# Design review: a minibinder against CheX

The target is the chemotaxis protein CheX from Sporichthya; the sequence used may represent only one domain.

Target sequence: MSTLMLATDELRGLIDDIWTSLFETPLDQDAPMPDDPVTAFVDISGGWQGRVLVATTTEGALALAAHMLAVPESTVREADLADAIGELANIVGGSVKSCVDGQSTLSLPNVSRFAPGAPGPDALQVLATWHHHPLCIRVAPARPLIPARRSSSEGSTS

Starting binder, 90 residues: MRRRRRRRRRIERFMEIVKSFGVEPIDPEDYDELAKDDFLELLFEQAENRAKQLIALLNSTDDPEEKERLRDGIKRYLRLVLAIIRRFIR

Backbone model:
Amino acid sequence: MSTLMLATDELRGLIDDIWTSLFETPLDQDAPMPDDPVTAFVDISGGWQGRVLVATTTEGALALAAHMLAVPESTVREADLADAIGELANIVGGSVKSCVDGQSTLSLPNVSRFAPGAPGPDALQVLATWHHHPLCIRVAPARPLIPARRSSSEGSTS
Amino acid sequence: MRRRRRRRRRIERFMEIVKSFGVEPIDPEDYDELAKDDFLELLFEQAENRAKQLIALLNSTDDPEEKERLRDGIKRYLRLVLAIIRRFIR
Repeated sequence: MSTLMLATDELRGLIDDIWTSLFETPLDQDAPMPDDPVTAFVDISGGWQGRVLVATTTEGALALAAHMLAVPESTVREADLADAIGELANIVGGSVKSCVDGQSTLSLPNVSRFAPGAPGPDALQVLATWHHHPLCIRVAPARPLIPARRSSSEGSTS
Repeated sequence: MRRRRRRRRRIERFMEIVKSFGVEPIDPEDYDELAKDDFLELLFEQAENRAKQLIALLNSTDDPEEKERLRDGIKRYLRLVLAIIRRFIR
């Protein structure tokens, strides 16, 4: 089915490398799904189709944005917050894209307050904390391997 | 042929985009050092791709008010990327 060659442990490794480079520390362990999240995603298209999602709380997004911009949290505006979480999705998406066989592209990020649902059976998910803020990173295929079932009103006589 | 020279050319291309939006670029003196960092190569690749996508969207937008909002958004994005990059200098 998919050309994505990635396991959950490998996804965690990619994320820890990104966080170490951006934020000087890897992620911590054991977190709940973020409550009232700010969510960003990018879509990968090409040989594999899927979504890379990053979600955290508003407070987590402010802390991440302030660090990325190298400014005090009090100066971060909503547009900066959205841009920061979107850029994290872009960076994580780029790293995941490197694990896809063949040519692929990333979409522009989409940022919203929509909470992620439960992960599907094929999704890879990391739930962790950074500076006490919960963080969800998820990599999921965009579509099932088998198309939606159609009506079977076709007249077979055999 | 060296990977660092390919990376430097990507940095140069990205900085031309930065300048075209009136944003202050990184001093070319720093490009060779920036080209050594594997994480920055990922960042520059993703930033160049995203900037090109945003520019394509800007060029396909006819409404003057929406075009202005897109241009301001591109400037804001470029500033974010540069803020990250500047942390790797010295």

The site is mostly helical. It combines nonpolar target residues (Leu22, Met68, Leu69, Ile91) with acidic ones (Glu24, Asp83, Glu87), bordered by a strand and loop running from Leu106 to Pro109. The binder meets it with helices 3 and 4.

All structures and binding outcomes here are predictions, with no experimental measurements behind them.

Each round edits the parent sequence, the best binder so far, and edits carry forward only when predicted binding improves. Edited positions always belong to the binder.

## Round 1: p.Phe39Ser + p.Gln53Phe

In helix 3, Phe39 packs against target Ser21, Leu22 and Ile91, while Gln53 hydrogen-bonds to the target's Leu106 backbone.

Predicted binding moves sharply downward. No reliable pose emerges. Serine gives up a large nonpolar surface and phenylalanine cannot make the side-chain hydrogen bond, so either loss could be responsible.

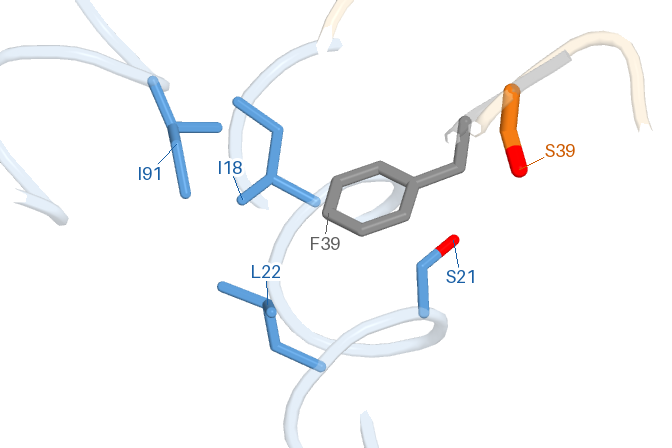
p.Phe39Ser overlaid on the parent pose near target Ile18, Ser21, Leu22 and Ile91, with the old side chain gray, the new one orange and target residues blue. Here and below, any dashes link polar atoms that lie close in one sampled model; the text follows the consensus of the predictions, so the two can differ.

## Round 2: p.Leu43Ile + p.Arg50Trp

Both sites lie in helix 3, where Leu43 rests on target Ile91 and Arg50 on target Pro109.

The variant's modelled grip is much looser than before, and its placement is uncertain. Isoleucine branches closer to the backbone than leucine, and tryptophan replaces a flexible cation with a rigid ring system. Either may fit poorly.

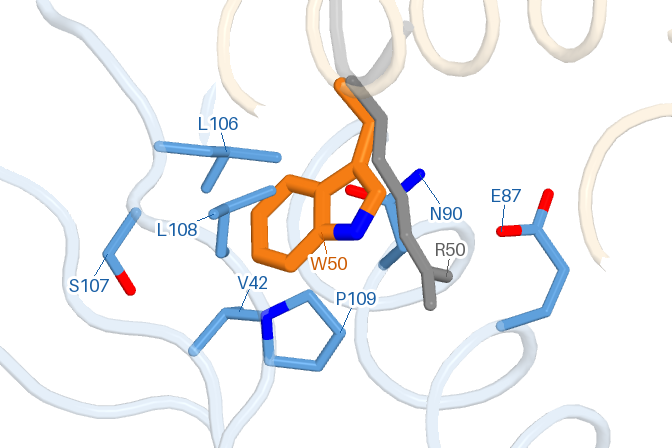
p.Arg50Trp overlaid on the parent pose near target Glu87, Asn90 and Leu106 to Pro109.

## Round 3: p.Phe39Trp + p.Arg50Tyr

Phe39 lies against target Ser21, Leu22 and Ile91, and Arg50 against target Pro109.

This variant is predicted to bind far less strongly than the parent sequence. No dependable complex is found. Tryptophan may be too large at 39, although the shared result with round 2 also casts suspicion on aromatics at 50.

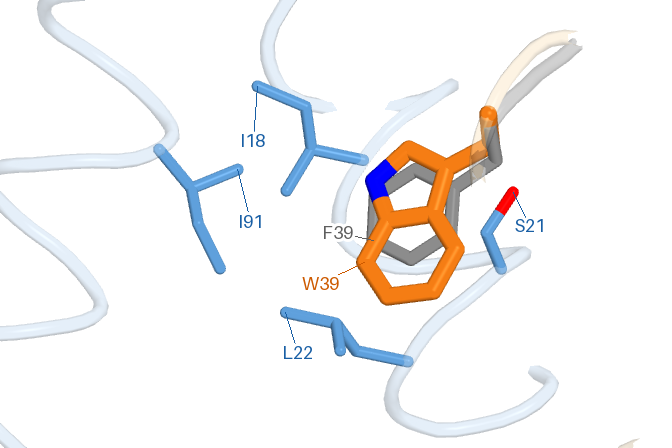
p.Phe39Trp overlaid on the parent pose beside target Ile18, Ser21, Leu22 and Ile91.

## Round 4: p.Tyr77Phe + p.Ala83Ser

In helix 4, Tyr77 both packs against and hydrogen-bonds to target Glu87. Binder Ala83 touches target Leu69.

The direction of predicted binding is steeply down, leaving no trustworthy pose. One edit removes the hydroxyl that serves a carboxylate, and the other puts a hydroxyl against a nonpolar residue. Both are plausible costs.

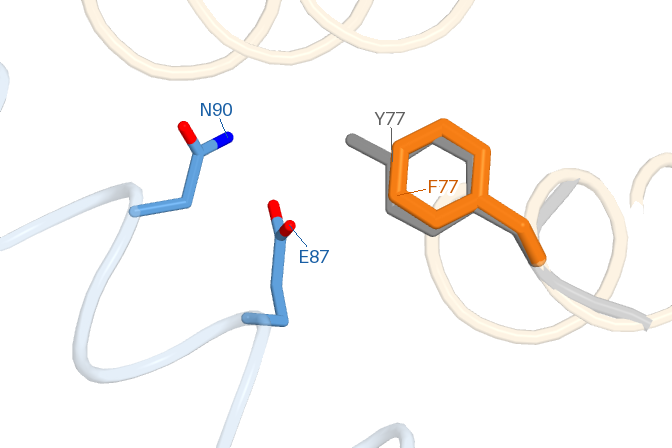
p.Tyr77Phe overlaid on the parent pose near target Glu87 and Asn90.

## Round 5: p.Phe39Tyr + p.Gln53Tyr

Phe39 covers target Ser21, Leu22 and Ile91, and Gln53 bonds to the target's Leu106 backbone.

The computed hold on CheX is far weaker. Tyr39 now lies against target Asn90, Ile91 and Gly94, hydrogen-bonding to the Ile91 backbone, while Tyr53 finds no lasting partner. Binder Arg50 gains a salt bridge to target Asp83, but binder Leu43 loses target Ile91. The new polar contacts apparently cannot replace the original interactions.

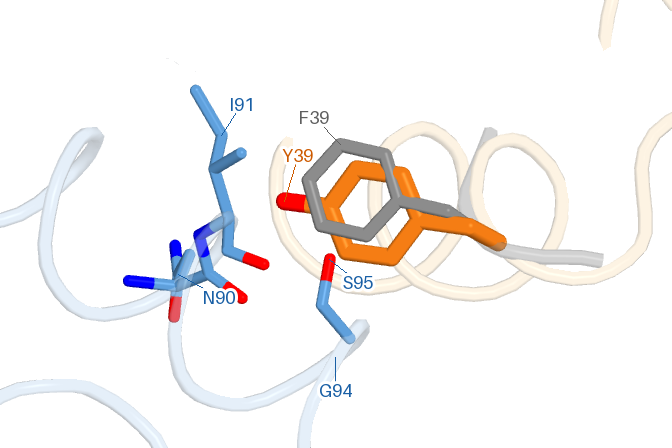
p.Phe39Tyr near target Asn90, Ile91, Gly94 and Ser95, with the old binder overlaid on the new pose.

## Round 6: p.Gln46Glu + p.Leu80Val

Gln46 in helix 3 packs against target Gly94. Leu80 in helix 4 spans target Met68, Leu69, Asp83 and Glu87.

The variant is expected to bind less strongly than the parent sequence. Glu46 only grazes target Asn90, and Val80 keeps just target Leu69 and Glu87. Binder Arg50 gains a hydrogen bond to the target's Leu106 backbone, but Tyr77 loses its bond to target Glu87. Valine's shorter reach and the added negative charge near an acidic surface may both contribute.

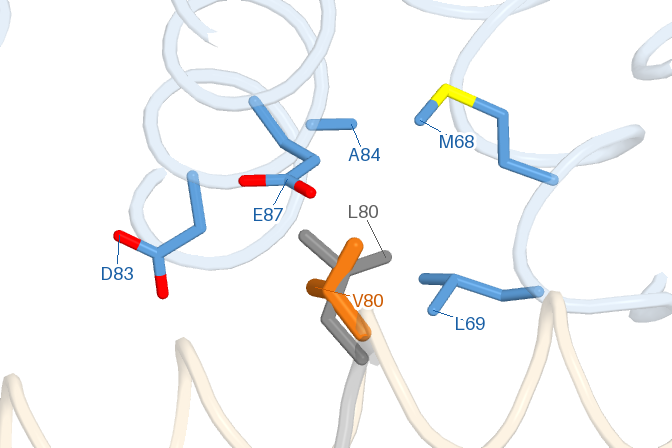
p.Leu80Val among target Met68, Leu69, Asp83, Ala84 and Glu87.

## Round 7: p.Ala83Val + p.Ile84Glu

These helix 4 neighbors face nonpolar ground: Ala83 touches target Leu69, and Ile84 meets target Leu22 and Met68.

Predicted binding falls a long way, and no pose can be assigned with confidence. Burying a carboxylate against leucine and methionine is a likely penalty, though valine may also crowd position 83.

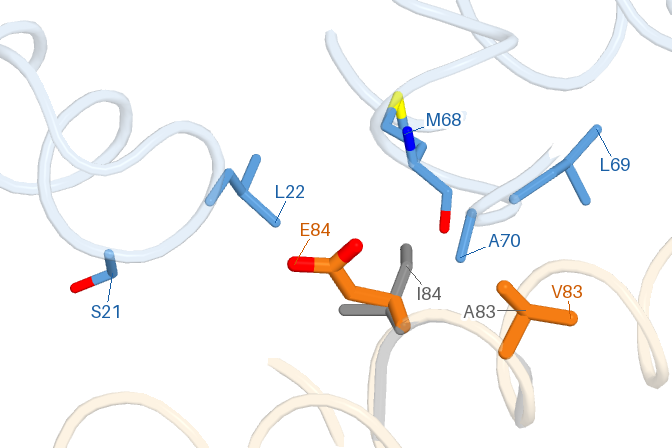
p.Ala83Val + p.Ile84Glu overlaid on the parent pose near target Leu22, Met68 and Leu69.

## Round 8: p.Gln53Arg + p.Leu80Met

Gln53 hydrogen-bonds to the target's Leu106 backbone, and Leu80 nestles among target Met68, Leu69, Asp83 and Glu87.

The modelled grip loosens greatly, with no reliable placement. Arginine may be too long to reproduce glutamine's bond, and flexible methionine may fill leucine's space less well. The two effects cannot be separated.

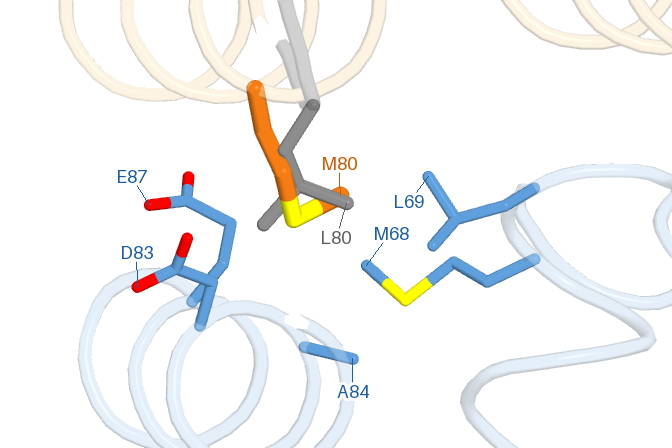
p.Leu80Met beside target Met68, Leu69, Asp83 and Glu87.

## Round 9: p.Gln46Asn + p.Ala47Ser

In helix 3, Gln46 rests on target Gly94, while Ala47 has no consistent partner.

This variant is predicted to bind more strongly and becomes the parent sequence. Asn46 hydrogen-bonds to the target's Asn90 backbone, and Ser47 brushes target Glu87. A shorter, neutral residue at 46 may fit better against the target helix, although serine could share the credit.

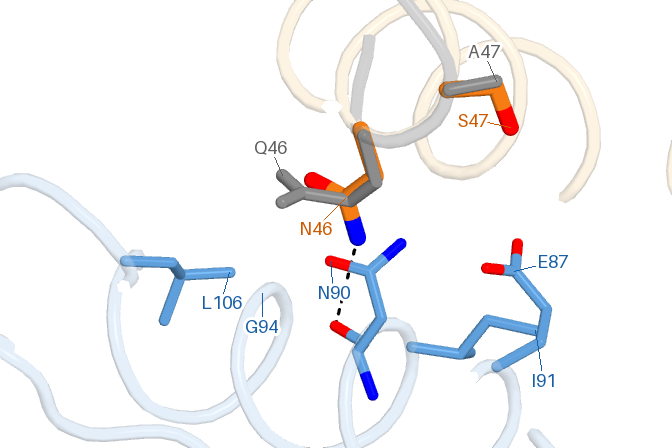
p.Gln46Asn + p.Ala47Ser near target Glu87, Asn90, Ile91 and Gly94.

## Round 10: p.Arg76Lys + p.Tyr77Thr

Arg76 in helix 4 packs against target Ala79 and Asp83, forming a salt bridge with the latter. Tyr77 packs against and bonds to target Glu87.

Computed binding heads sharply downward. Lys76 forms salt bridges with target Asp80 and Asp83, but Thr77 makes no stable contact, and binder Ala83 loses target Leu69. Because the charge pairing survives, threonine's limited reach is the likelier problem.

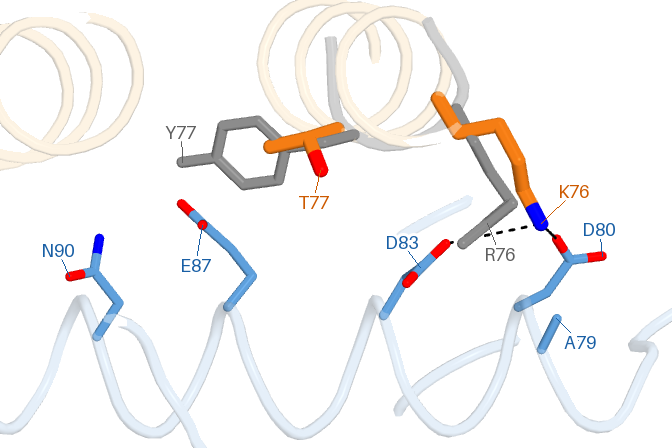
p.Arg76Lys + p.Tyr77Thr near target Ala79, Asp80, Asp83 and Glu87.

## Round 11: p.Asn46Ala + p.Phe88Tyr

Asn46 bonds to the target's Asn90 backbone. Phe88, near the end of helix 4, makes only glancing contact with target Ser21.

The predicted grip is tighter than before, and this variant becomes the parent sequence. Ala46 packs against target Asn90 with a backbone hydrogen bond, and Tyr88 hydrogen-bonds to the target's Ser21 backbone.

Elsewhere, binder Leu42 gains target Ile18 and Ile91, and Arg50 bonds to the target's Asp83 backbone. Phe39 loses target Ile91, and Arg76 loses its packing on target Asp83. Small, helix-favoring alanine may allow closer seating while tyrosine's hydroxyl adds an anchor, but neither is tested alone.

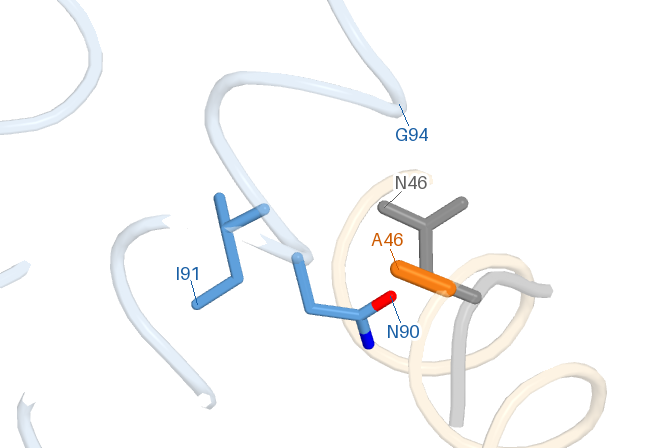
p.Asn46Ala beside target Asn90, Ile91 and Gly94.

## Round 12: p.Gly73Lys + p.Arg90Lys

Neither Gly73 in helix 4 nor Arg90 at the binder's tip contacts the target consistently.

The variant is expected to bind about as strongly as the parent sequence, which stays. Lys73 forms a salt bridge with target Asp83, while Lys90 remains free. Binder Phe39 regains target Ile91, and Arg50 touches target Gly86. The new bridge may add little because binder Arg50 and Arg76 already pair with that aspartate.

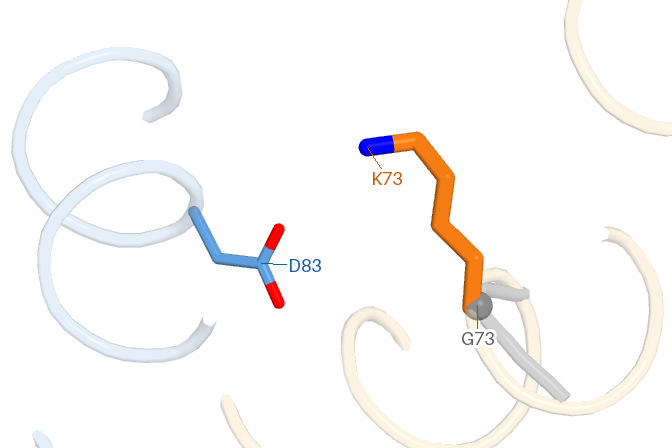
p.Gly73Lys beside target Asp83.

## Round 13: p.Arg50Gln + p.Arg87Met

Arg50 now forms salt bridges with target Asp83 and Glu87, bonds to the Asp83 backbone, and packs against target Asn90 and Pro109. Binder Arg87 in helix 4 pairs with target Glu24 and bonds to the target's Leu22 backbone.

Predicted binding shows no clear movement, so neither edit is kept. Gln50 hydrogen-bonds to target Asn90 and packs against target Leu108 and Pro109. Met87 lies on target His67 and Met68, and Arg76 regains its packing on target Asp83. These contacts may offset the lost salt bridges.

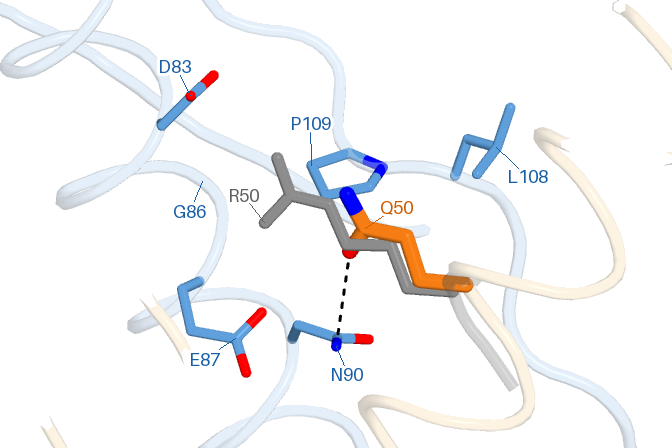
p.Arg50Gln near target Asp83, Glu87, Asn90, Leu108 and Pro109.

## Round 14: p.Leu42Arg + p.Arg76Glu

Leu42 in helix 3 sits among target Ile18, Ile91, Gly94 and Ser95. Arg76 touches target Ala79 and pairs with target Asp83.

The modelled hold is much looser, and no credible pose remains. Arginine brings charge into a largely nonpolar pocket, while glutamate turns attraction to the aspartate into likely repulsion. Either could be enough.

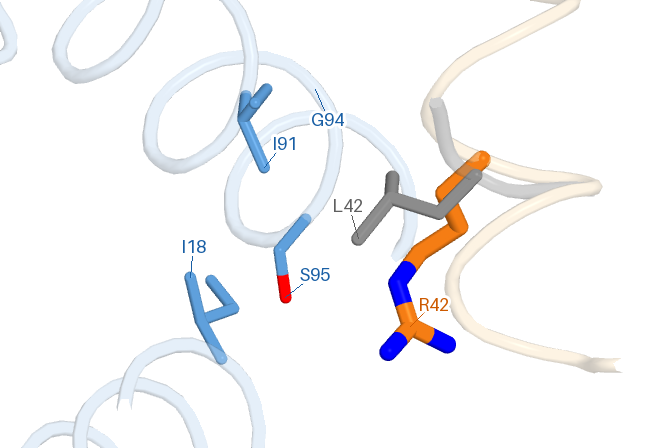
p.Leu42Arg overlaid on the parent pose near target Ile18, Ile91, Gly94 and Ser95.

## Round 15: p.Phe39Thr + p.Glu45Tyr

In helix 3, Phe39 packs against target Ser21 and Leu22, and Glu45 just reaches target Lys97.

This variant is predicted to bind far less strongly than the parent sequence. The pose shifts, neither new residue keeps a partner, and binder Leu42 loses target Ile18, Ile91 and Ser95. Binder Asp72 pairs with target Arg77, and binder Arg76 pairs with target Asp80 but also approaches the like-charged Arg77. Losing the phenyl ring may unseat helix 3, though Tyr45 could contribute.

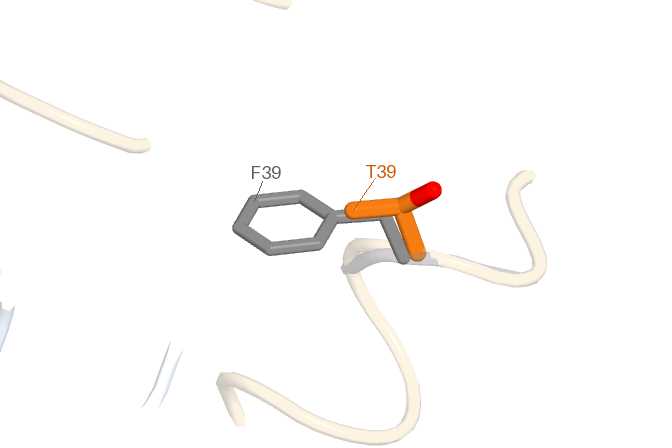
p.Phe39Thr, with the old binder overlaid on the new pose.

## The resulting design

The best design comes from round 11 and carries p.Gln46Ala + p.Ala47Ser + p.Phe88Tyr relative to the start. Its predicted binding is far better, with a confidently modelled interface in which Ser47 hydrogen-bonds to target Glu87.

Final sequence: MRRRRRRRRRIERFMEIVKSFGVEPIDPEDYDELAKDDFLELLFEASENRAKQLIALLNSTDDPEEKERLRDGIKRYLRLVLAIIRRYIR

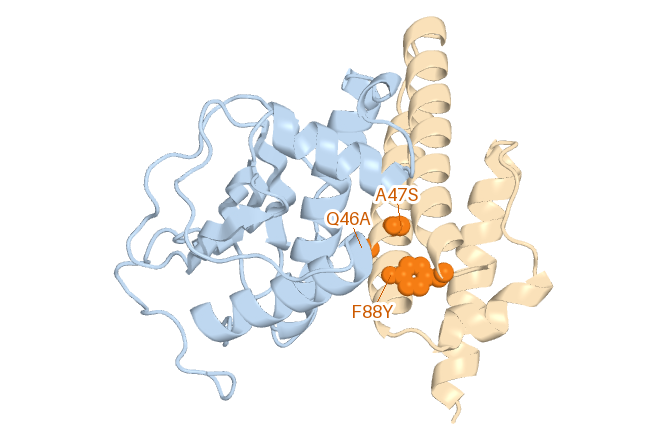
The final complex, with the target pale blue, the binder pale orange and side chains that differ from the start shown as orange spheres.

## What CheX wants from a binder

Every round pairs its edits, so preferences at single positions are inferences.

The predictions favor a closely fitted nonpolar core. Binder Phe39, Leu42 and Leu43 cover target Ile18, Leu22 and Ile91, and Leu54 meets target Leu108. Binder Leu80, Ala83 and Ile84 cover target Leu22, Met68 and Leu69.

Around that core, they favor small residues at binder positions 46 and 47 and well-placed hydrogen bonds: Gln53 to the target's Leu106 backbone, Tyr77 to target Glu87, and Tyr88 to the target's Ser21 backbone. A positive residue at 76 suits target Asp83. Binder Arg50 and Arg87 also meet acidic partners, but glutamine and methionine together serve about as well, and an extra lysine at 73 brings no evident gain.

The predictions argue against charge at binder positions 42 and 84, acids at 46 and 76, and aromatics at 50 and 53. They also discourage replacing Phe39, Tyr77, Leu80 or Ala83, even with a close chemical relative.